# Tuning a nanobody against a Nannocystis VOC family protein

The starting design is a 121-residue nanobody resting mainly against one loop of its target, a VOC family protein from Nannocystis.

Target sequence: MTRKFFVNLPVRDLPKSMAFFLALGFEFDPKFSSDRSACMKVSEGTFVMLLTESFFGGFTKRELCDTRTHEEALFSFTAASRSDVDAIVAKATAHGGVSAGPPEDHGFMYDHGFYDLDGHGWNVVWTDPSAT

Starting nanobody: EVQLVESGGGLVQPGGSLRLSCAASGRTSSLLIMGWFRQAPGKGRELVASIGDLGTYTYYPDSVEGRFTISRDNAKRMVYLQMNSLRAEDTAVYYCAARDEAHPYSDYEYWGQGTQVTVSS

Predicted structure:
Amino acid sequence: MTRKFFVNLPVRDLPKSMAFFLALGFEFDPKFSSDRSACMKVSEGTFVMLLTESFFGGFTKRELCDTRTHEEALFSFTAASRSDVDAIVAKATAHGGVSAGPPEDHGFMYDHGFYDLDGHGWNVVWTDPSAT
Amino acid sequence: EVQLVESGGGLVQPGGSLRLSCAASGRTSSLLIMGWFRQAPGKGRELVASIGDLGTYTYYPDSVEGRFTISRDNAKRMVYLQMNSLRAEDTAVYYCAARDEAHPYSDYEYWGQGTQVTVSS
């Protein structure tokens, strides 16, 4: 049996967040989506659950992180090429996200970050498959 | 537990309409996500509509969008599937199913016995 991995992220407006990630090319599993949650597939066996803030708050006694002033975590996913990395970040900024700065090119690796509609931090990465 | 009972299936001509009903009993349905699945002979079960527990989120695959409408009445503990513009390929056993949103990683847990829909000229 293969272990699955889920990251739960609170969002202020679930339909808008779904539209944002759809524009970046992610897919949602409708079988596990509802009024309060949406299951975004990142890769085989790896998912992000977008939860309304009220639903997320029901799973913890701690307060939600204030992402305007605090870095809660950074989430990374790979892309097919340097240009695909930049295209994804451009789509994020065109749909209300914020670029985290200029891309970084290390030759063997290229990465570019953005913040989504709720201030969650993302990094898009390409690694040179021949550099191993 | 939750028990689900479907009704409203039958024989209909192409272009016709049917309304399926699903009565839920047992646990409160305030956190139940409801879905309709269908299974044609020799095929797997296919989700054809789902509705969130608040009734504001709905999902339809392309094969039925614009023709099928899911709705719910939480006071009566009923879920409905209105099927319009029926086609021969809609012929299948239709199942009402439910999952508990409090278990967000679990597949649909509760299933009805199914109701046959046959679309033939």

Numbering runs sequentially along each chain, not by an antibody scheme. The nanobody's CDR2 wraps around the target's Asp35, while CDR3 reaches the target's Lys31, Phe32 and Arg36 and a neighboring strand and helix. All structures and changes in binding here are computed, and no experiment has checked them.

Each mutant is compared with the parent, the best design so far. Mutations are always in the nanobody.

## Along the target loop

The nanobody's Asp107 forms a salt bridge with the target's Lys31 and lies against Phe32. What does the longer acid of D107E do? The calculation sees little difference, so the parent stays. Glu107 keeps the Phe32 contact but loses the bridge, apparently at little cost.

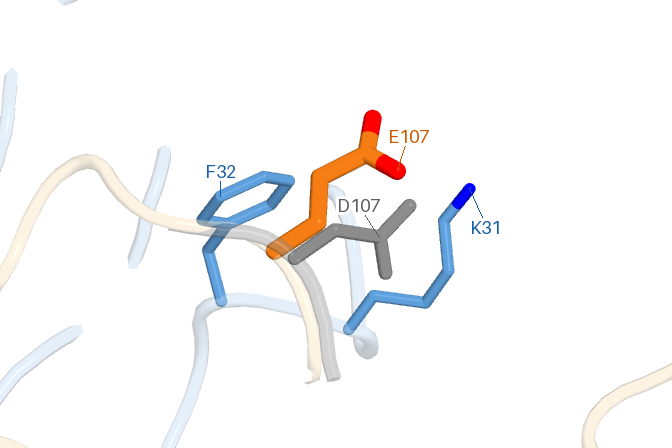
D107E beside the target's Lys31 and Phe32, with the old side chain gray, the new one orange and target residues blue. Dashes in these pictures mark polar contacts in a single prediction; the discussion ignores those that don't recur across predictions.

In CDR2, Asp53 pairs with the target's Arg36 and bonds through its backbone to Asp35, close to that residue's like charge. How does the same lengthening fare here, as D53E? It is favored by the calculation and becomes the parent. Glu53 keeps those interactions, packs against Asp35, and adds hydrogen bonds to Ser34 and the Asp35 backbone. The extra reach probably helps, even though the nanobody's Glu101 lets go of Ser34 and Phe55.

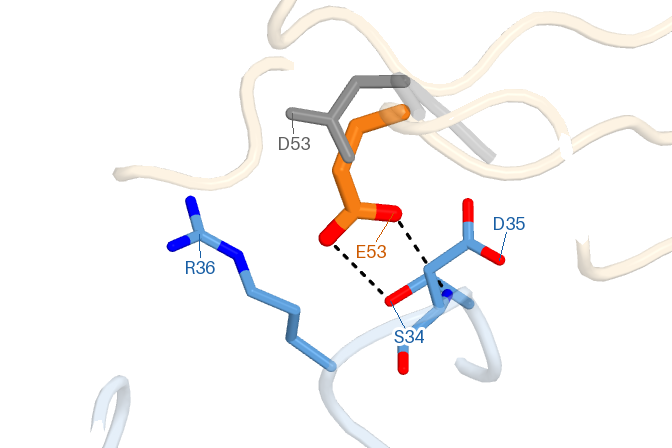
D53E with the target's Ser34, Asp35 and Arg36.

Arg99 of CDR3 hydrogen-bonds to the backbone of the target's Lys31 and leans on Phe32. What happens with another positive side chain, in R99K? The prediction hardly moves, and arginine stays. Lysine loses the Phe32 contact but still supplies the hydrogen bond.

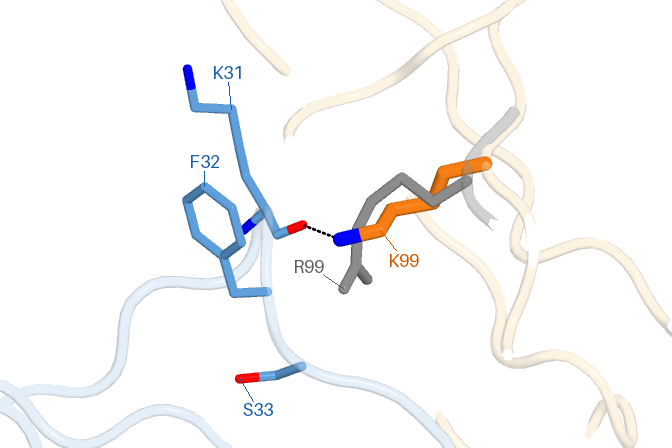
R99K with the target's Lys31, Phe32 and Ser33.

Ile33 of CDR1 rests on the target's Ser34. What comes of trimming it with I33A? The calculation is indifferent, and the parent is kept. Alanine only grazes Ser34, whose hydrogen bond passes from the nanobody's Glu53 to Glu101. The isoleucine seems to contribute little.

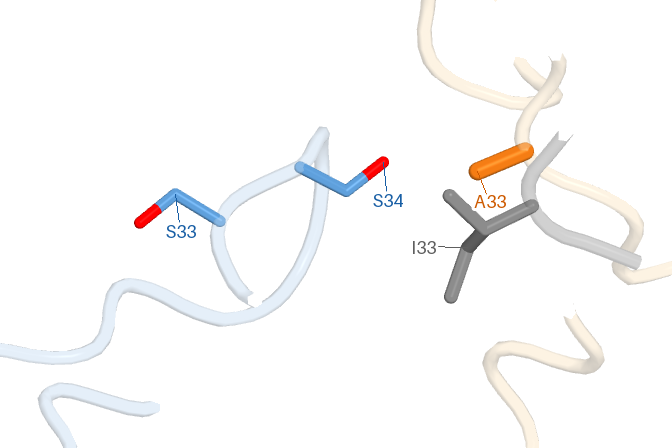
I33A near the target's Ser33 and Ser34.

What if R99K, at the Lys31 and Phe32 contact, is joined by A102E, where alanine has no steady partner? The pair is strongly disfavored by the calculation and is dropped. Lys99 now touches Phe32 without its hydrogen bond, Glu102 finds no partner, and CDR2 loses some packing on Asp35 and Arg36. Since R99K alone is neutral, suspicion falls on Glu102 in this setting or on the combination, though the contacts don't explain so large an effect.

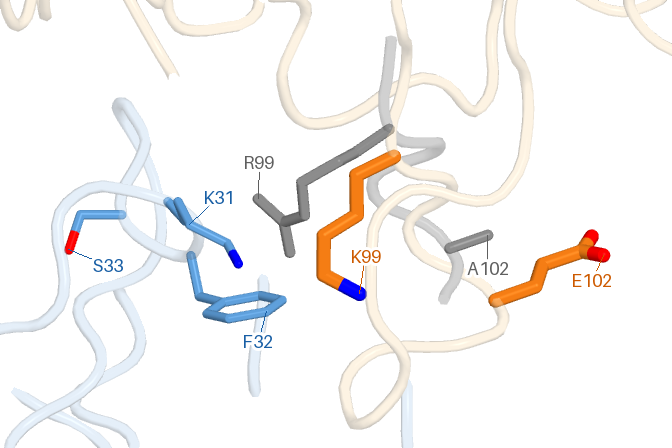
The R99K and A102E mutant near the target's Lys31, Phe32 and Ser33.

## Around the target's Asp35, Arg36 and Lys31

The nanobody's Thr56 bonds through its backbone to the target's Asp35, and Tyr108 lies against Lys31. How do T56Y and Y108E fare together? The calculation disfavors them, and neither is kept. Tyr56 retains the bond and adds packing, but Glu108 has no lasting contact, and the salt bridge to Lys31 moves from Asp107 to Glu109. Losing the ring beside the lysine may be the cost, but the two mutations aren't separated.

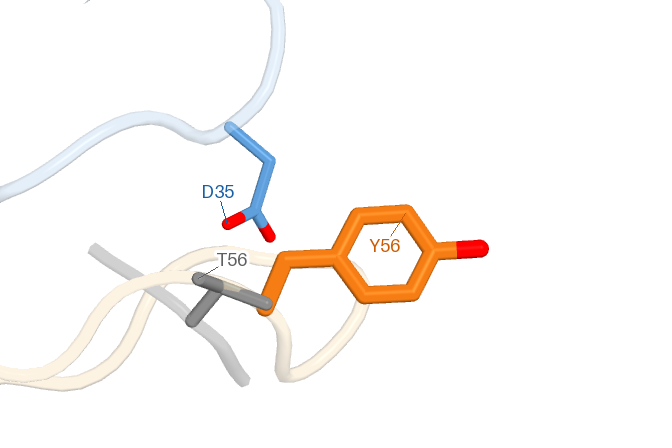
T56Y beside the target's Asp35.

Gly55 also makes a backbone hydrogen bond to the target's Asp35. What does a positive charge near that acid do, in G55R? This mutant is heavily disfavored by the calculation and is set aside. Arg55 scarcely meets Asp35, and Glu53 loses its bonds to Ser34 and the Asp35 backbone. Arginine may unsettle the CDR2 turn, or sit poorly near the target's own Arg36.

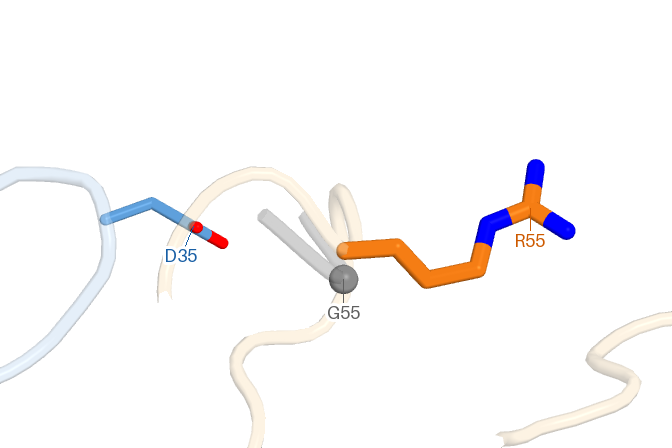
G55R beside the target's Asp35.

Glu101 of CDR3 forms a salt bridge with the target's Arg36. What follows when E101A removes the charge? The calculation favors it, making this the new parent. Ala101 bonds to Arg36 through its backbone, Arg99 gains a bond to the Ser33 backbone, and Pro104 settles against Phe55. A small side chain probably lets CDR3 sit closer.

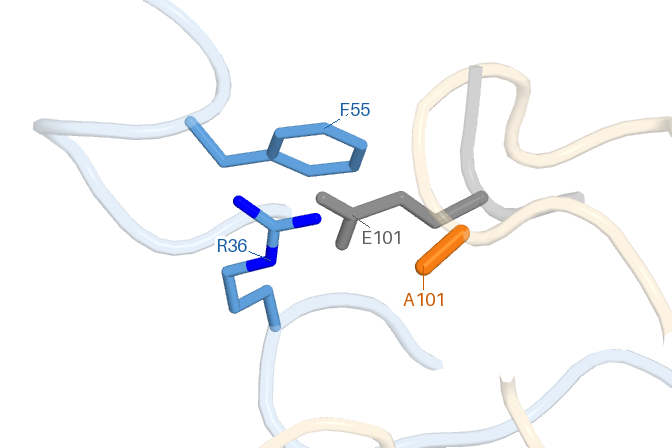
E101A with the target's Arg36 and Phe55.

How about G55Y, at the backbone bond to the target's Asp35, together with Y108T, at the Lys31 contact? The mutant is disfavored by the calculation, so the parent stands. Tyr55 keeps the bond, but Thr108 loses touch with the target and Arg99 releases Ser33. The Lys31 salt bridge again passes from Asp107 to Glu109, a recurrence that suggests Tyr108 helps organize this corner.

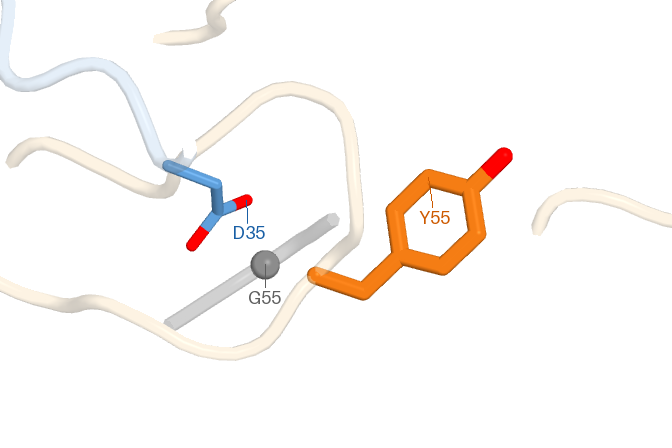
G55Y beside the target's Asp35.

## The middle of the interface

The nanobody's Arg99 now bonds to the backbone of the target's Lys31 and Ser33 and rests on Phe32. What does reversing its charge with R99E do? The calculation strongly disfavors it, and it is discarded. No reliable bound arrangement emerges, plausibly because glutamate cannot donate hydrogen bonds to backbone carbonyls as arginine and lysine can.

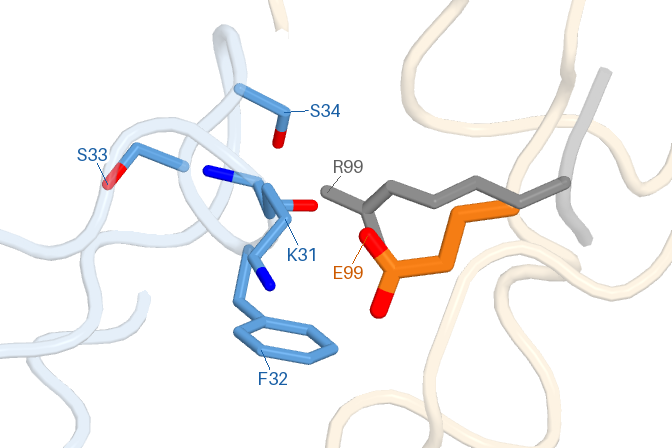
R99E with the target's Lys31, Phe32, Ser33 and Ser34.

Gly52 only brushes the target's Asp35. What happens when G52I adds a branched hydrophobic side chain? It is sharply disfavored by the calculation, and glycine stays. The model cannot place this nanobody with confidence. Isoleucine probably crowds the loop or distorts CDR2.

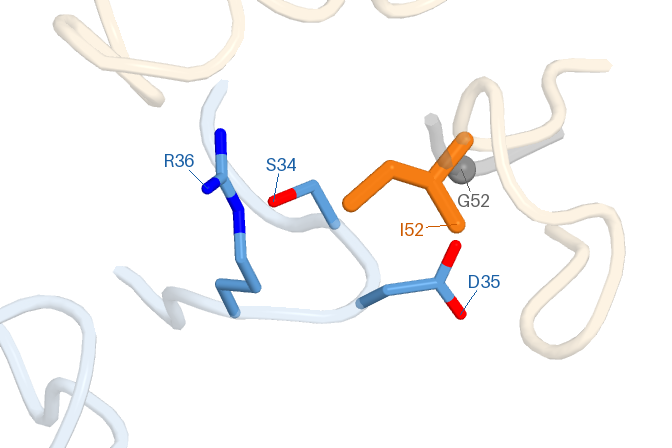
G52I overlaid on the parent's pose, with the target's Ser34, Asp35 and Arg36.

Glu53 engages the target's Ser34, Asp35 and Arg36, at the price of sitting near a like charge. How does the uncharged E53L compare? The calculation disfavors it by a wide margin, leaving the parent in place. Again there is no trustworthy pose. Leucine can form neither the salt bridge nor the side-chain hydrogen bonds, which likely outweigh any repulsion.

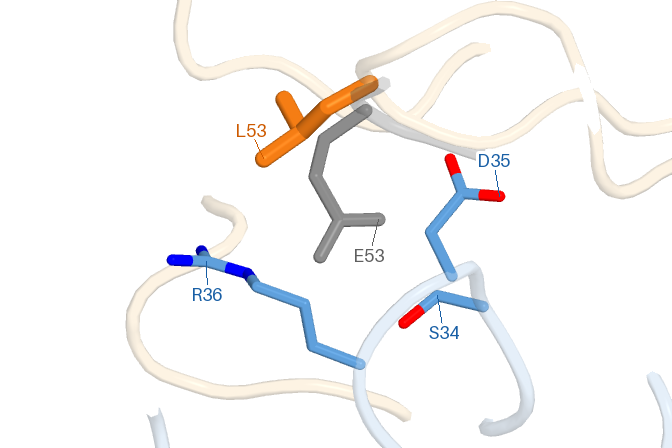
E53L overlaid on the parent's pose, with the target's Ser34, Asp35 and Arg36.

## The aromatic patch and the loop beside it

The nanobody's Pro104 lies against the target's Phe55 and Phe59, while Arg99 holds the loop backbone and Phe32. What do the larger hydrophobes of R99W and P104L bring? They are disfavored by the calculation and go no further. Leu104 additionally reaches Met49, but Trp99 keeps only the Phe32 contact, and Ala101 loses its bond to Arg36. The lost hydrogen bonds may outweigh the added packing, though neither mutation is tested alone.

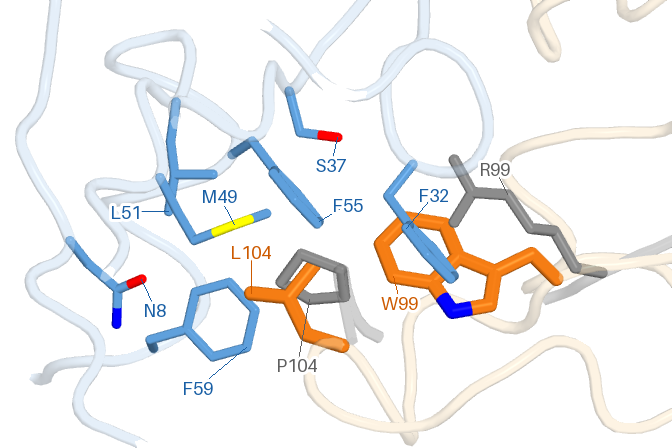
P104L and R99W among target residues including Phe32, Met49, Phe55 and Phe59.

What does G55Y do by itself, where glycine's backbone bonds to the target's Asp35? The calculation rates it level with the parent, which is retained. The bond survives, so bulk alone is unlikely to explain the arginine result. This also points to Y108T as the likely liability in the earlier pair.

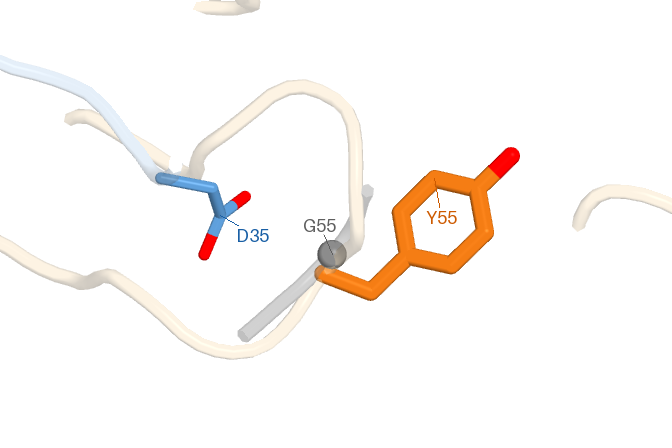
G55Y alone beside the target's Asp35.

Ala101 contacts the target's Arg36 through its backbone. What about a longer, uncharged side chain, as in A101Q? The calculation disfavors it, and alanine remains. Gln101 meets Phe59 instead, the nanobody shifts, and Arg99 loses Phe32 and Ser33. With glutamate also ranking below alanine, size seems to matter here.

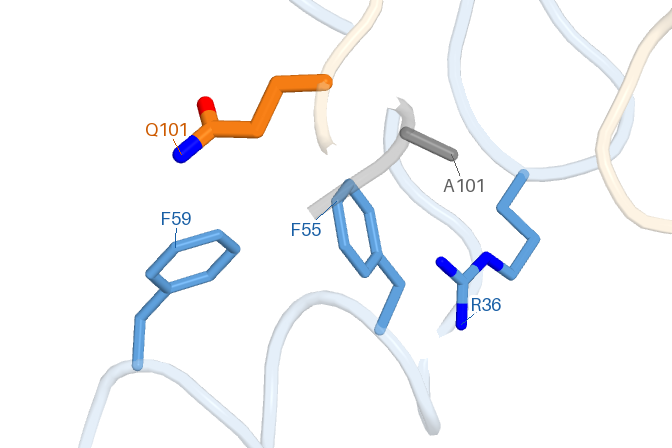
A101Q with the target's Arg36, Phe55 and Phe59.

The nanobody's Ala102 lightly touches the target's Arg36, Phe55 and Phe59, and Ser106 skims Phe32. How do A102E and S106E fare together? The pair is favored by the calculation and is carried forward. Glu102 forms a salt bridge with Arg36 and Glu106 still only skims Phe32, while the Ala101 bond to Arg36 and the Arg99 bond to Ser33 disappear. The bridge is a plausible cause, though it isn't isolated. Glu102 found no partner earlier, alongside Lys99 and Glu101, so its effect may depend on its neighbors.

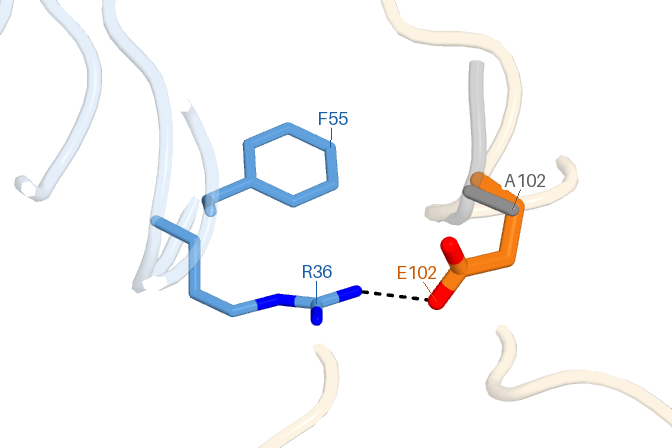
A102E with the target's Arg36 and Phe55.

## What this target wants

That mutant is the best overall, carrying D53E, E101A, A102E and S106E. The calculation favors it strongly over the start and models its interface with confidence.

Final nanobody: EVQLVESGGGLVQPGGSLRLSCAASGRTSSLLIMGWFRQAPGKGRELVASIGELGTYTYYPDSVEGRFTISRDNAKRMVYLQMNSLRAEDTAVYYCAARDAEHPYEDYEYWGQGTQVTVSS

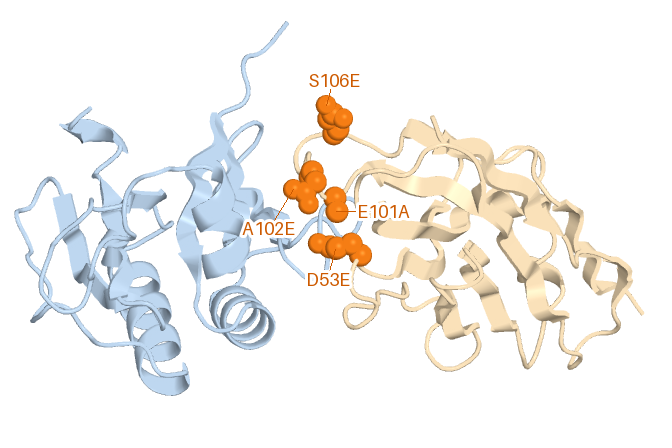
The final complex, with the target pale blue, the nanobody pale orange and side chains that differ from the start as orange spheres.

The predictions favor a CDR2 whose backbone, from position 53 to 57, cradles the target's Asp35, with glycine at 52 and glutamate at 53 to reach Ser34 and Arg36. In CDR3 they favor a positive hydrogen-bond donor at 99 and a small residue at 101. In that setting, Glu102, introduced with Glu106, gives Arg36 a second acidic partner.

Tyr108 appears worth keeping against the target's Lys31. The nanobody's Pro104 and Tyr105 cover the hydrophobic patch of Phe6, Met49, Phe55 and Phe59, though their individual value is untested.

The predictions weigh against isoleucine at nanobody position 52, leucine at 53, arginine at 55, glutamate at 99 and long side chains at 101. Across this interface, they reward a close fit to the target's loop more consistently than the presence of any one salt bridge.